# Reshaping a minibinder against a Chloroflexota four-helix bundle

The target was a four-helix bundle protein from Chloroflexota, possibly one domain of it.

Target sequence: MKSLLQSIGAANLLVSRLERLSADSYWAHQASGVRGSLLRLIERYERTSQLSDQELRSLENALQMGYRLLSYAAKEISSSH

Starting binder: HGDEDLEELSEEFEEAIEEFDEALDQVFDNPDGLQDPDAAERFDEMIDRFLDALERFLRAHRKKRERDRLEELERRRRLQ

Modelled complex:
Amino acid sequence: MKSLLQSIGAANLLVSRLERLSADSYWAHQASGVRGSLLRLIERYERTSQLSDQELRSLENALQMGYRLLSYAAKEISSSH
Amino acid sequence: HGDEDLEELSEEFEEAIEEFDEALDQVFDNPDGLQDPDAAERFDEMIDRFLDALERFLRAHRKKRERDRLEELERRRRLQ
Repeated sequence: MKSLLQSIGAANLLVSRLERLSADSYWAHQASGVRGSLLRLIERYERTSQLSDQELRSLENALQMGYRLLSYAAKEISSSH
Repeated sequence: HGDEDLEELSEEFEEAIEEFDEALDQVFDNPDGLQDPDAAERFDEMIDRFLDALERFLRAHRKKRERDRLEELERRRRLQ
């Protein structure tokens, strides 16, 4: 329960950060997809306070992909000066 | 240790999220800031630490759920 709540908190933060990516970024299309998946899982959790095992795996994968996308986007910004 | 380590990994992950979030804001606000090679190296090291912390936290959580599921199945078999 504690780790699920913390994972949902990380997902909320990730959603807000993915929204800050420029539409012109190479990663923007993937970020939009990850953000949509995260929002659906967050809504499920907020409604029921639970996620199934399959939904937990989806959340874990989406968190890992989303934060990787943010790191790549940050490096892209720096490299393209 | 799996379950006990979750709390420690959770705290490390929260700290890493805050560090990553602050660094990301700085990059979005000042994109030229990482043109300095030393700043770029520190950013890469922070990103690597963050992704490692995230992966360790998620892996430990998955392992705990898998162990709980297996223990439930074993308990049900012993009741037969």

Every structure and outcome here was computed, by comparing predicted interfaces, and none was measured.

## P31L, Q35Y, F50M and F57T

With these four replacements, the binder was predicted to hold more loosely than the starting design, our first reference. In binder helix 2, P31 had grazed target I77 and S78, and Q35 had rested on target H81. In helix 3, F50 and F57 had met target Y67 and S3. The variant found no reliable pose. Losing two aromatic rings may have hurt, but this step could not separate the causes.

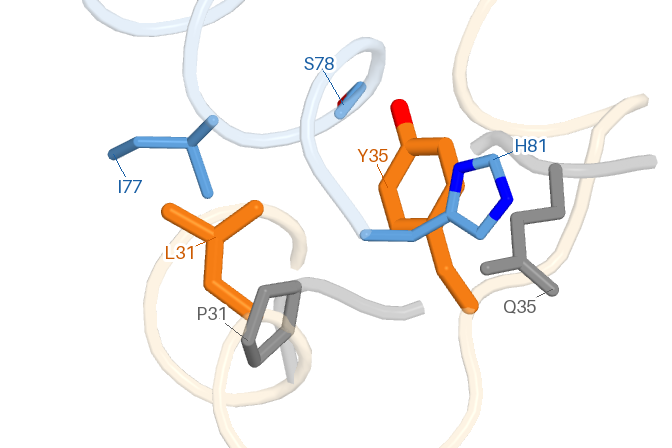
Q35Y and P31L overlaid on the earlier pose by target I77, S78 and H81, with old side chains gray, new ones orange and target residues blue. Here and below, any dashes link polar atoms that lie close in one sampled model; some don't hold up in repeat predictions, and the text doesn't count them.

## L58V

Computed against the reference, L58V came out positive for binding. In helix 3, leucine had leaned on target E60, whereas the shorter valine met target Q64. Binder F13, F43 and I47 picked up target Y67, S78 and K75, although some contacts went, including the salt bridge from binder D44 to target K75. Perhaps the smaller side chain let the helices settle differently. This design became the reference.

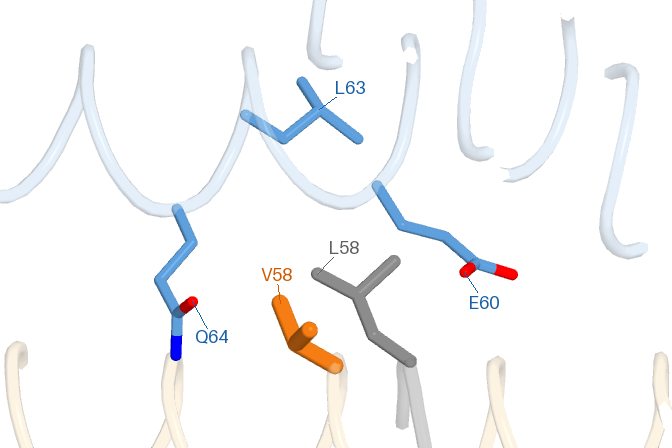
L58V beside target E60, L63 and Q64.

## F28R

F28R, the prediction said, probably made a much worse binder. The helix 1 phenylalanine had lain against target R20 and I77, and with arginine no dependable pose emerged. A positive charge would plausibly suit neither the neighbouring arginine nor the nonpolar isoleucine.

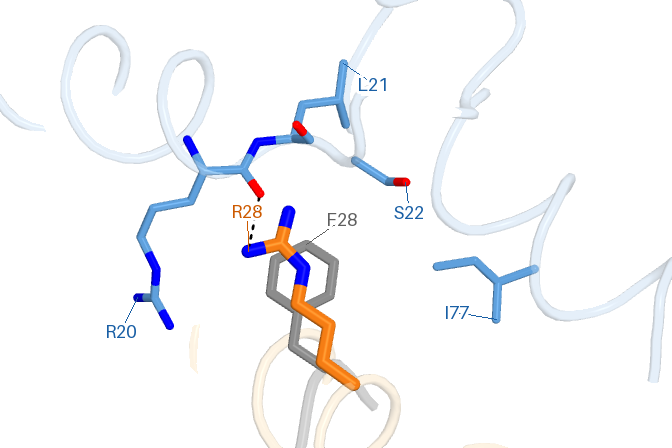
F28R near target R20, L21 and I77.

## E14H, F20W, P31Y and L51M

The modelled effect of this set on binding was a large reduction. In helix 1, E14 had brushed target Q6 and F20 had sat on target L70 and S71. Binder P31 had lacked a steady partner, while L51, in helix 3, had touched target R68 and S71. The complex became uncertain. Tryptophan may have been too bulky, though it was never tried alone.

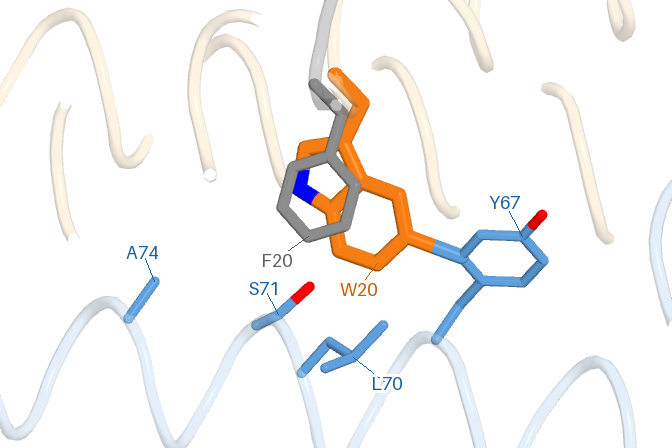
F20W among target Y67, L70, S71 and A74.

## F13L, F20V, D29Y and L34F

These replacements were expected to leave the binder far less able to bind, and no clear pose survived. Binder F13 had covered target Y67, and F20 target L70 and S71, so helix 1 gave up two contacting rings at once, a possible cause. Binder D29 had only skimmed target R20, and L34, in helix 2, had met target S78.

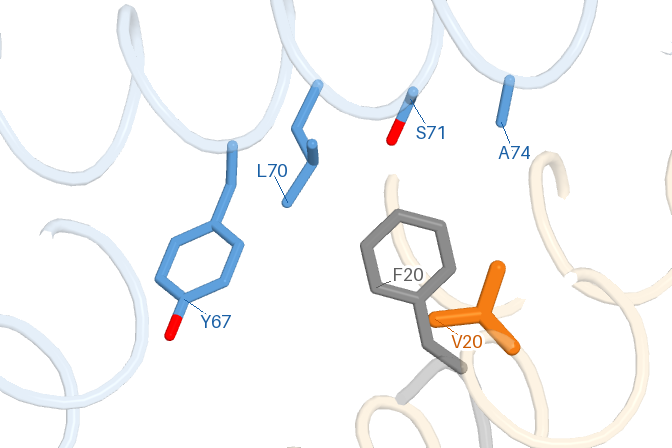
F20V overlaid on the earlier pose, near target Y67, L70 and A74.

## F20Y, L24F, L34F and R69M

This variant was predicted to be much looser than the reference. Binder F20 and L24 had shared target L70, L34 had rested on target S78, and R69, in helix 3, had scarcely reached target D53. Three side chains grew, so crowding was conceivable, but there was no trustworthy pose in which to check.

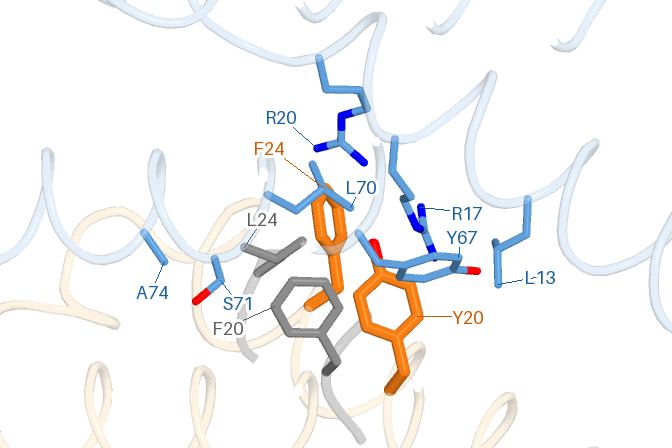
F20Y and L24F with target L13, R17, Y67 and L70.

## R65M

In the calculation, R65M was strongly negative for binding. This helix 3 arginine had formed salt bridges with target D53 and E60 and lain along target L56 and R57, despite the latter's like charge. Methionine kept length but dropped the charge, and the pose became unreliable. The salt bridges apparently outweighed the repulsion.

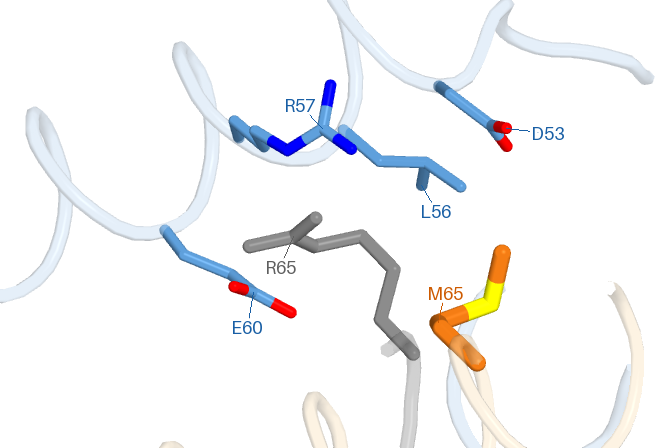
R65M facing target D53, L56, R57 and E60.

## D44E

D44E probably made a far worse binder, according to the model. The helix 3 aspartate had hydrogen-bonded to target S78, and glutamate gave no convincing pose. Since the charge stayed the same, the extra carbon may have spoiled the geometry, though one bond hardly explained so large a loss.

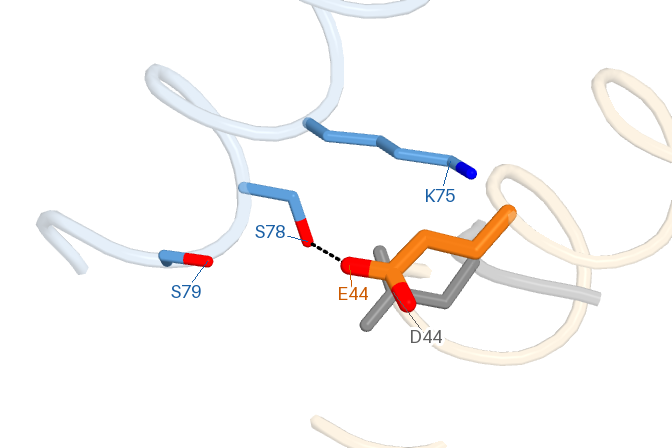
D44E beside target K75, S78 and S79.

## F20E, I47Y, D48E and R65W

Judged against the reference, the predicted effect here was a steep drop in binding. Binder F20 had lain on target L70 and S71. In helix 3, I47 had touched target S71 and K75, D48 had paired with that lysine, and R65 with target D53 and E60. No secure pose remained. Placing a charge against leucine and removing the arginine were both plausible culprits.

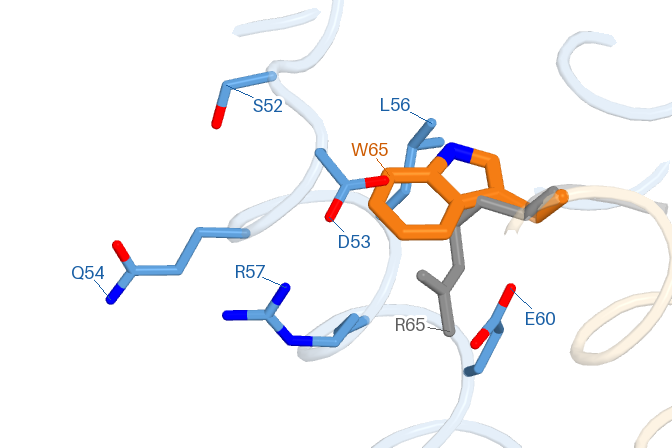
R65W overlaid on the earlier pose, near target D53, R57 and E60.

## P31T, L51Y, L54V and R62Q

The model suggested that this set left the binder much less able to hold the target. Apart from P31, the replacements fell in helix 3: L51 had met target R68 and S71, and L54 target Q64 and Y67. Binder R62 had made a salt bridge to target E60 and hydrogen bonds to target N61 and Q64. Glutamine could not keep that charge pairing, but without a reliable pose the blame stayed shared.

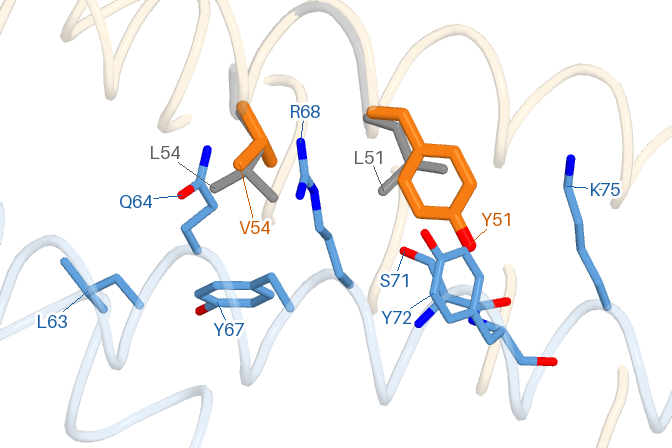
L51Y and L54V overlaid on the earlier pose, by target Q64, Y67, R68 and S71.

## S10T, I17A, F43Y and H61L

Binding with these four was predicted to be far looser, and the binder's placement was unresolved. In helix 1, S10 had hydrogen-bonded to target Q6, and I17 had touched target L13 and Y67. In helix 3, F43 had covered target A74 and S78, and H61 had hydrogen-bonded to target E60. Alanine offered less nonpolar surface and leucine no side-chain hydrogen bond, and either might have mattered.

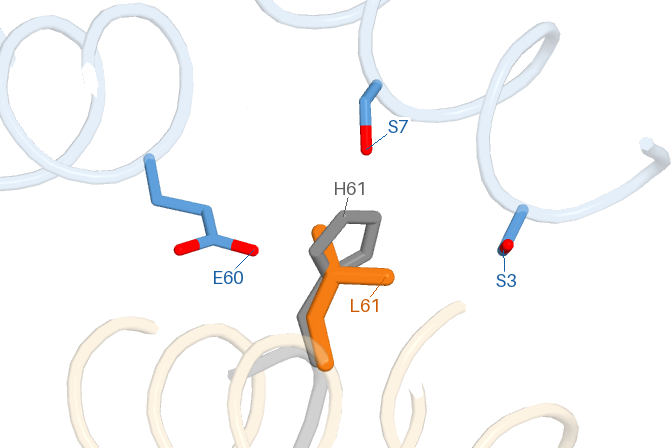
H61L overlaid on the earlier pose, near target S3, S7 and E60.

## F43I

Computed on its own, F43I was sharply negative for binding, with no credible pose. Phenylalanine had lain over the small side chains of target A74 and S78. Isoleucine was also nonpolar, so the ring's particular shape and reach seemed to count.

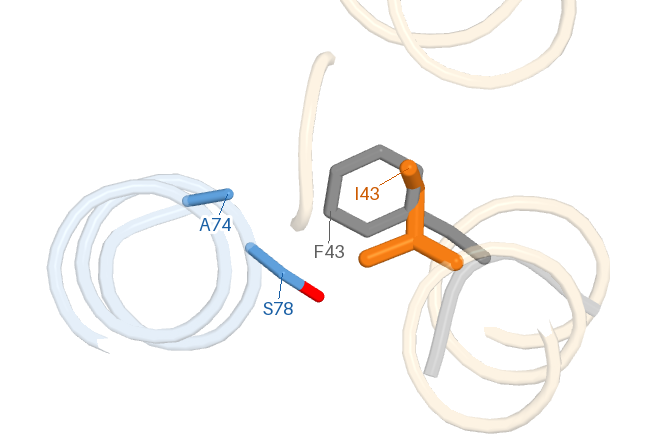
F43I overlaid on the earlier pose, against target A74 and S78.

## R65I

R65I was modelled as probably a worse binder. A pose survived, but isoleucine merely grazed target D53 and L56, and both of arginine's salt bridges were gone. Contacts elsewhere were traded, with binder F13 moving from target Y67 to A10. As with methionine, the missing charge was the likely cost.

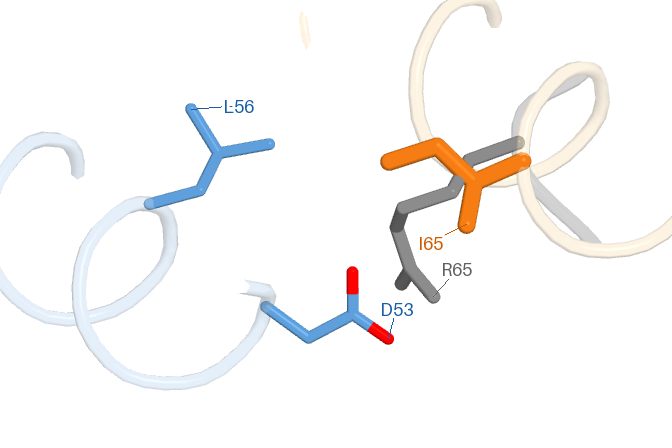
R65I near target D53 and L56, with the old binder overlaid on the new pose.

## R69M

The computed effect of R69M on binding was a reduction. Arginine and methionine alike only brushed target D53. Farther away, binder F28 gained target L21, while F13, F43 and L51 lost target Y67, S78 and S71. Longer-range attraction to the aspartate may have helped, but the local contacts did not explain the result.

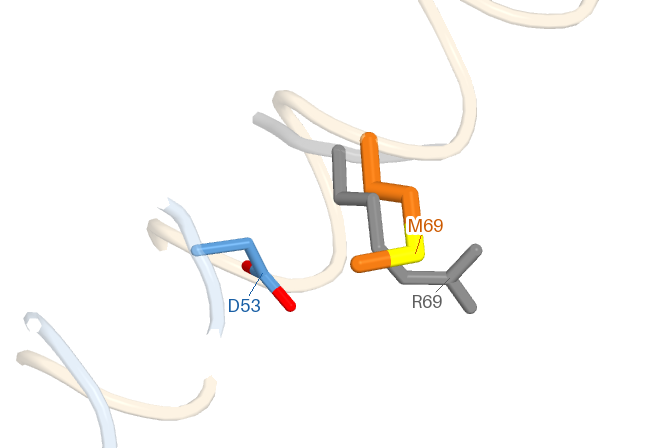
R69M beside target D53.

## D21V, P31K, D48W and R65Y

This combination was expected to leave the binder far less capable of binding, and it yielded no firm pose. Binder P31 had had no steady contact, but D21 had paired with target R17, D48 with target K75, and R65 with target D53 and E60. Neutral side chains at those three positions presumably cost salt bridges all along the interface.

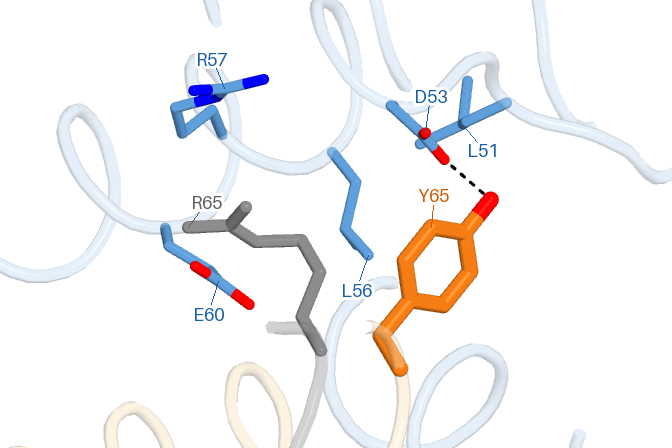
R65Y near target D53, L56, R57 and E60.

## P31F

P31F alone was predicted to bind much more loosely than the reference. The proline had held no lasting target contact, yet phenylalanine left the pose in doubt. The contacts offered no explanation. Proline restricts the backbone and may have shaped helix 2, which would fit the setback in every variant that replaced it.

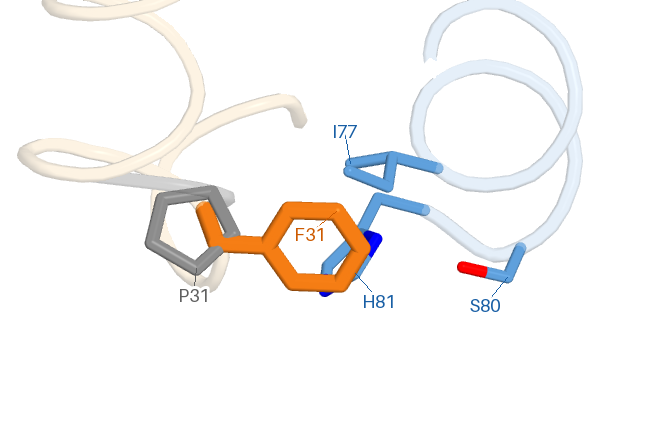
P31F overlaid on the earlier pose, near target I77, S80 and H81.

## E7K, F20L, F28M and L34A

Computed against the reference, this set was negative for binding, and the pose shifted. In helix 1, position 7 lost its faint touch on target K2, and position 20 moved from target L70 and S71 to Y67. Binder M28 only skimmed target L21 and L70, where phenylalanine had covered R20 and I77. Position 34 exchanged target S78 for I77, and binder D25 lost its salt bridge to target R20. The smaller nonpolar side chains may have anchored the binder less well.

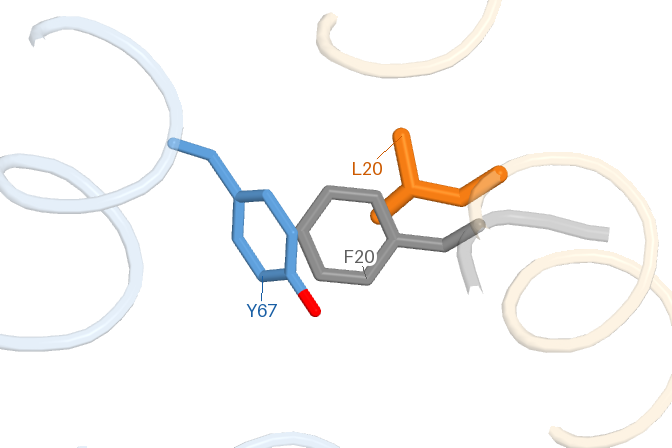
F20L beside target Y67, with the old binder overlaid on the new pose.

## S10T, E14Y, L51E and L54G

These four, the prediction said, probably made a far better binder. In helix 1, T10 kept the hydrogen bond to target Q6 and added close contact. Where E14 had scarcely reached Q6, Y14 hydrogen-bonded to its backbone and spread over target G9, A10 and L13, a nonpolar patch suited to a ring.

In helix 3, E51 gave up leucine's contact with target R68, but lay against target Y67 and S71 and hydrogen-bonded to the serine. Binder L54 had pressed on target Q64 and Y67; glycine perhaps made room, and its backbone hydrogen-bonded to Y67. Binder I17 gained target L14 and R17, while L24, V27 and L34 lost contacts. No single replacement could be credited, and all four entered the reference.

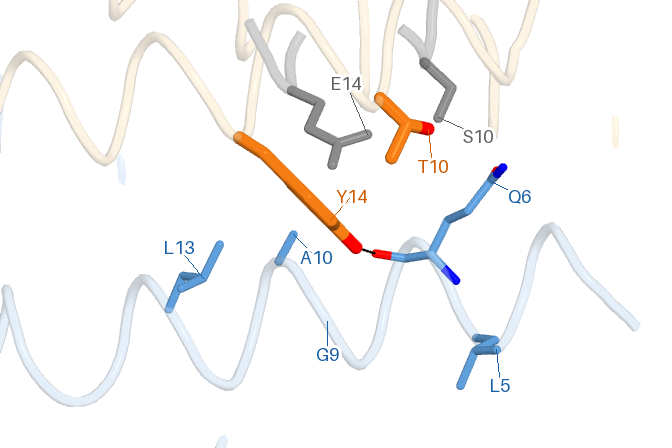
E14Y and S10T against target Q6, G9, A10 and L13.

## I17F, F50Y, E51R and H61N

The predicted effect of these replacements was a large reduction in binding. Binder F17 kept target L13 but lost L14 and R17, and Y50 kept target Y67 but lost L70. Binder R51 surrendered the hydrogen bond to target S71 and came near target K75, a likely repulsion. Histidine 61 had nestled against and hydrogen-bonded to target S3 and Q6; asparagine only hydrogen-bonded to target S3 and S7. The losses plausibly added up, and the reference stood.

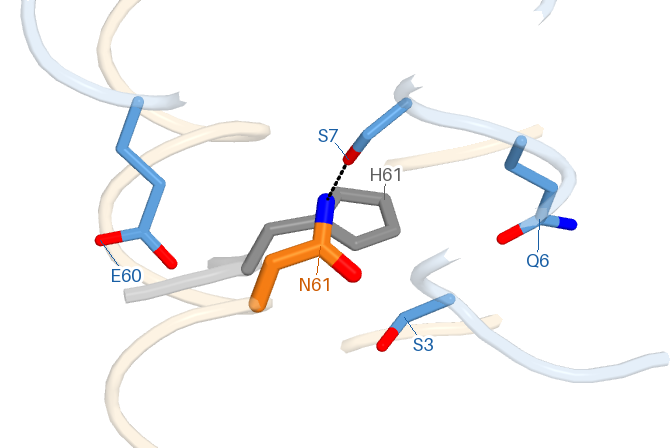
H61N among target S3, Q6, S7 and E60.

## What the target wanted

The best design carried L58V, S10T, E14Y, L51E and L54G. It had a confidently modelled interface and was predicted to bind far better than the start.

Final binder: HGDEDLEELTEEFYEAIEEFDEALDQVFDNPDGLQDPDAAERFDEMIDRFEDAGERFVRAHRKKRERDRLEELERRRRLQ

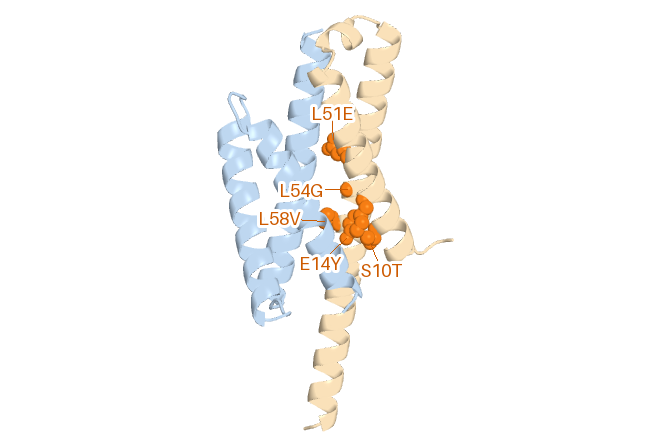
The final complex, target pale blue and binder pale orange, with side chains that differed from the start as orange spheres.

The predictions favored a nonpolar core: binder F13, Y14 and I17 over target A10 and L13, F20 and F50 on target L70, F28 on target I77, and F43 on target A74. Around target Y67, they favored small side chains, valine at binder position 58 and, within a group of replacements, glycine at 54.

They also favored matched polar partners: binder T10 and H61 at target Q6, E51 at target S71, and the short D44 at target S78. Acidic D21, D25 and D48 faced target R17, R20 and K75, while basic R65 bridged target D53 and E60.

The things to avoid, by these predictions, were arginine at binder position 28, isoleucine at 43, glutamate at 44, neutral side chains at 65, and replacing P31 or R69 just because they touched so little. Every variant that replaced F20 also fared worse, although none tested it alone.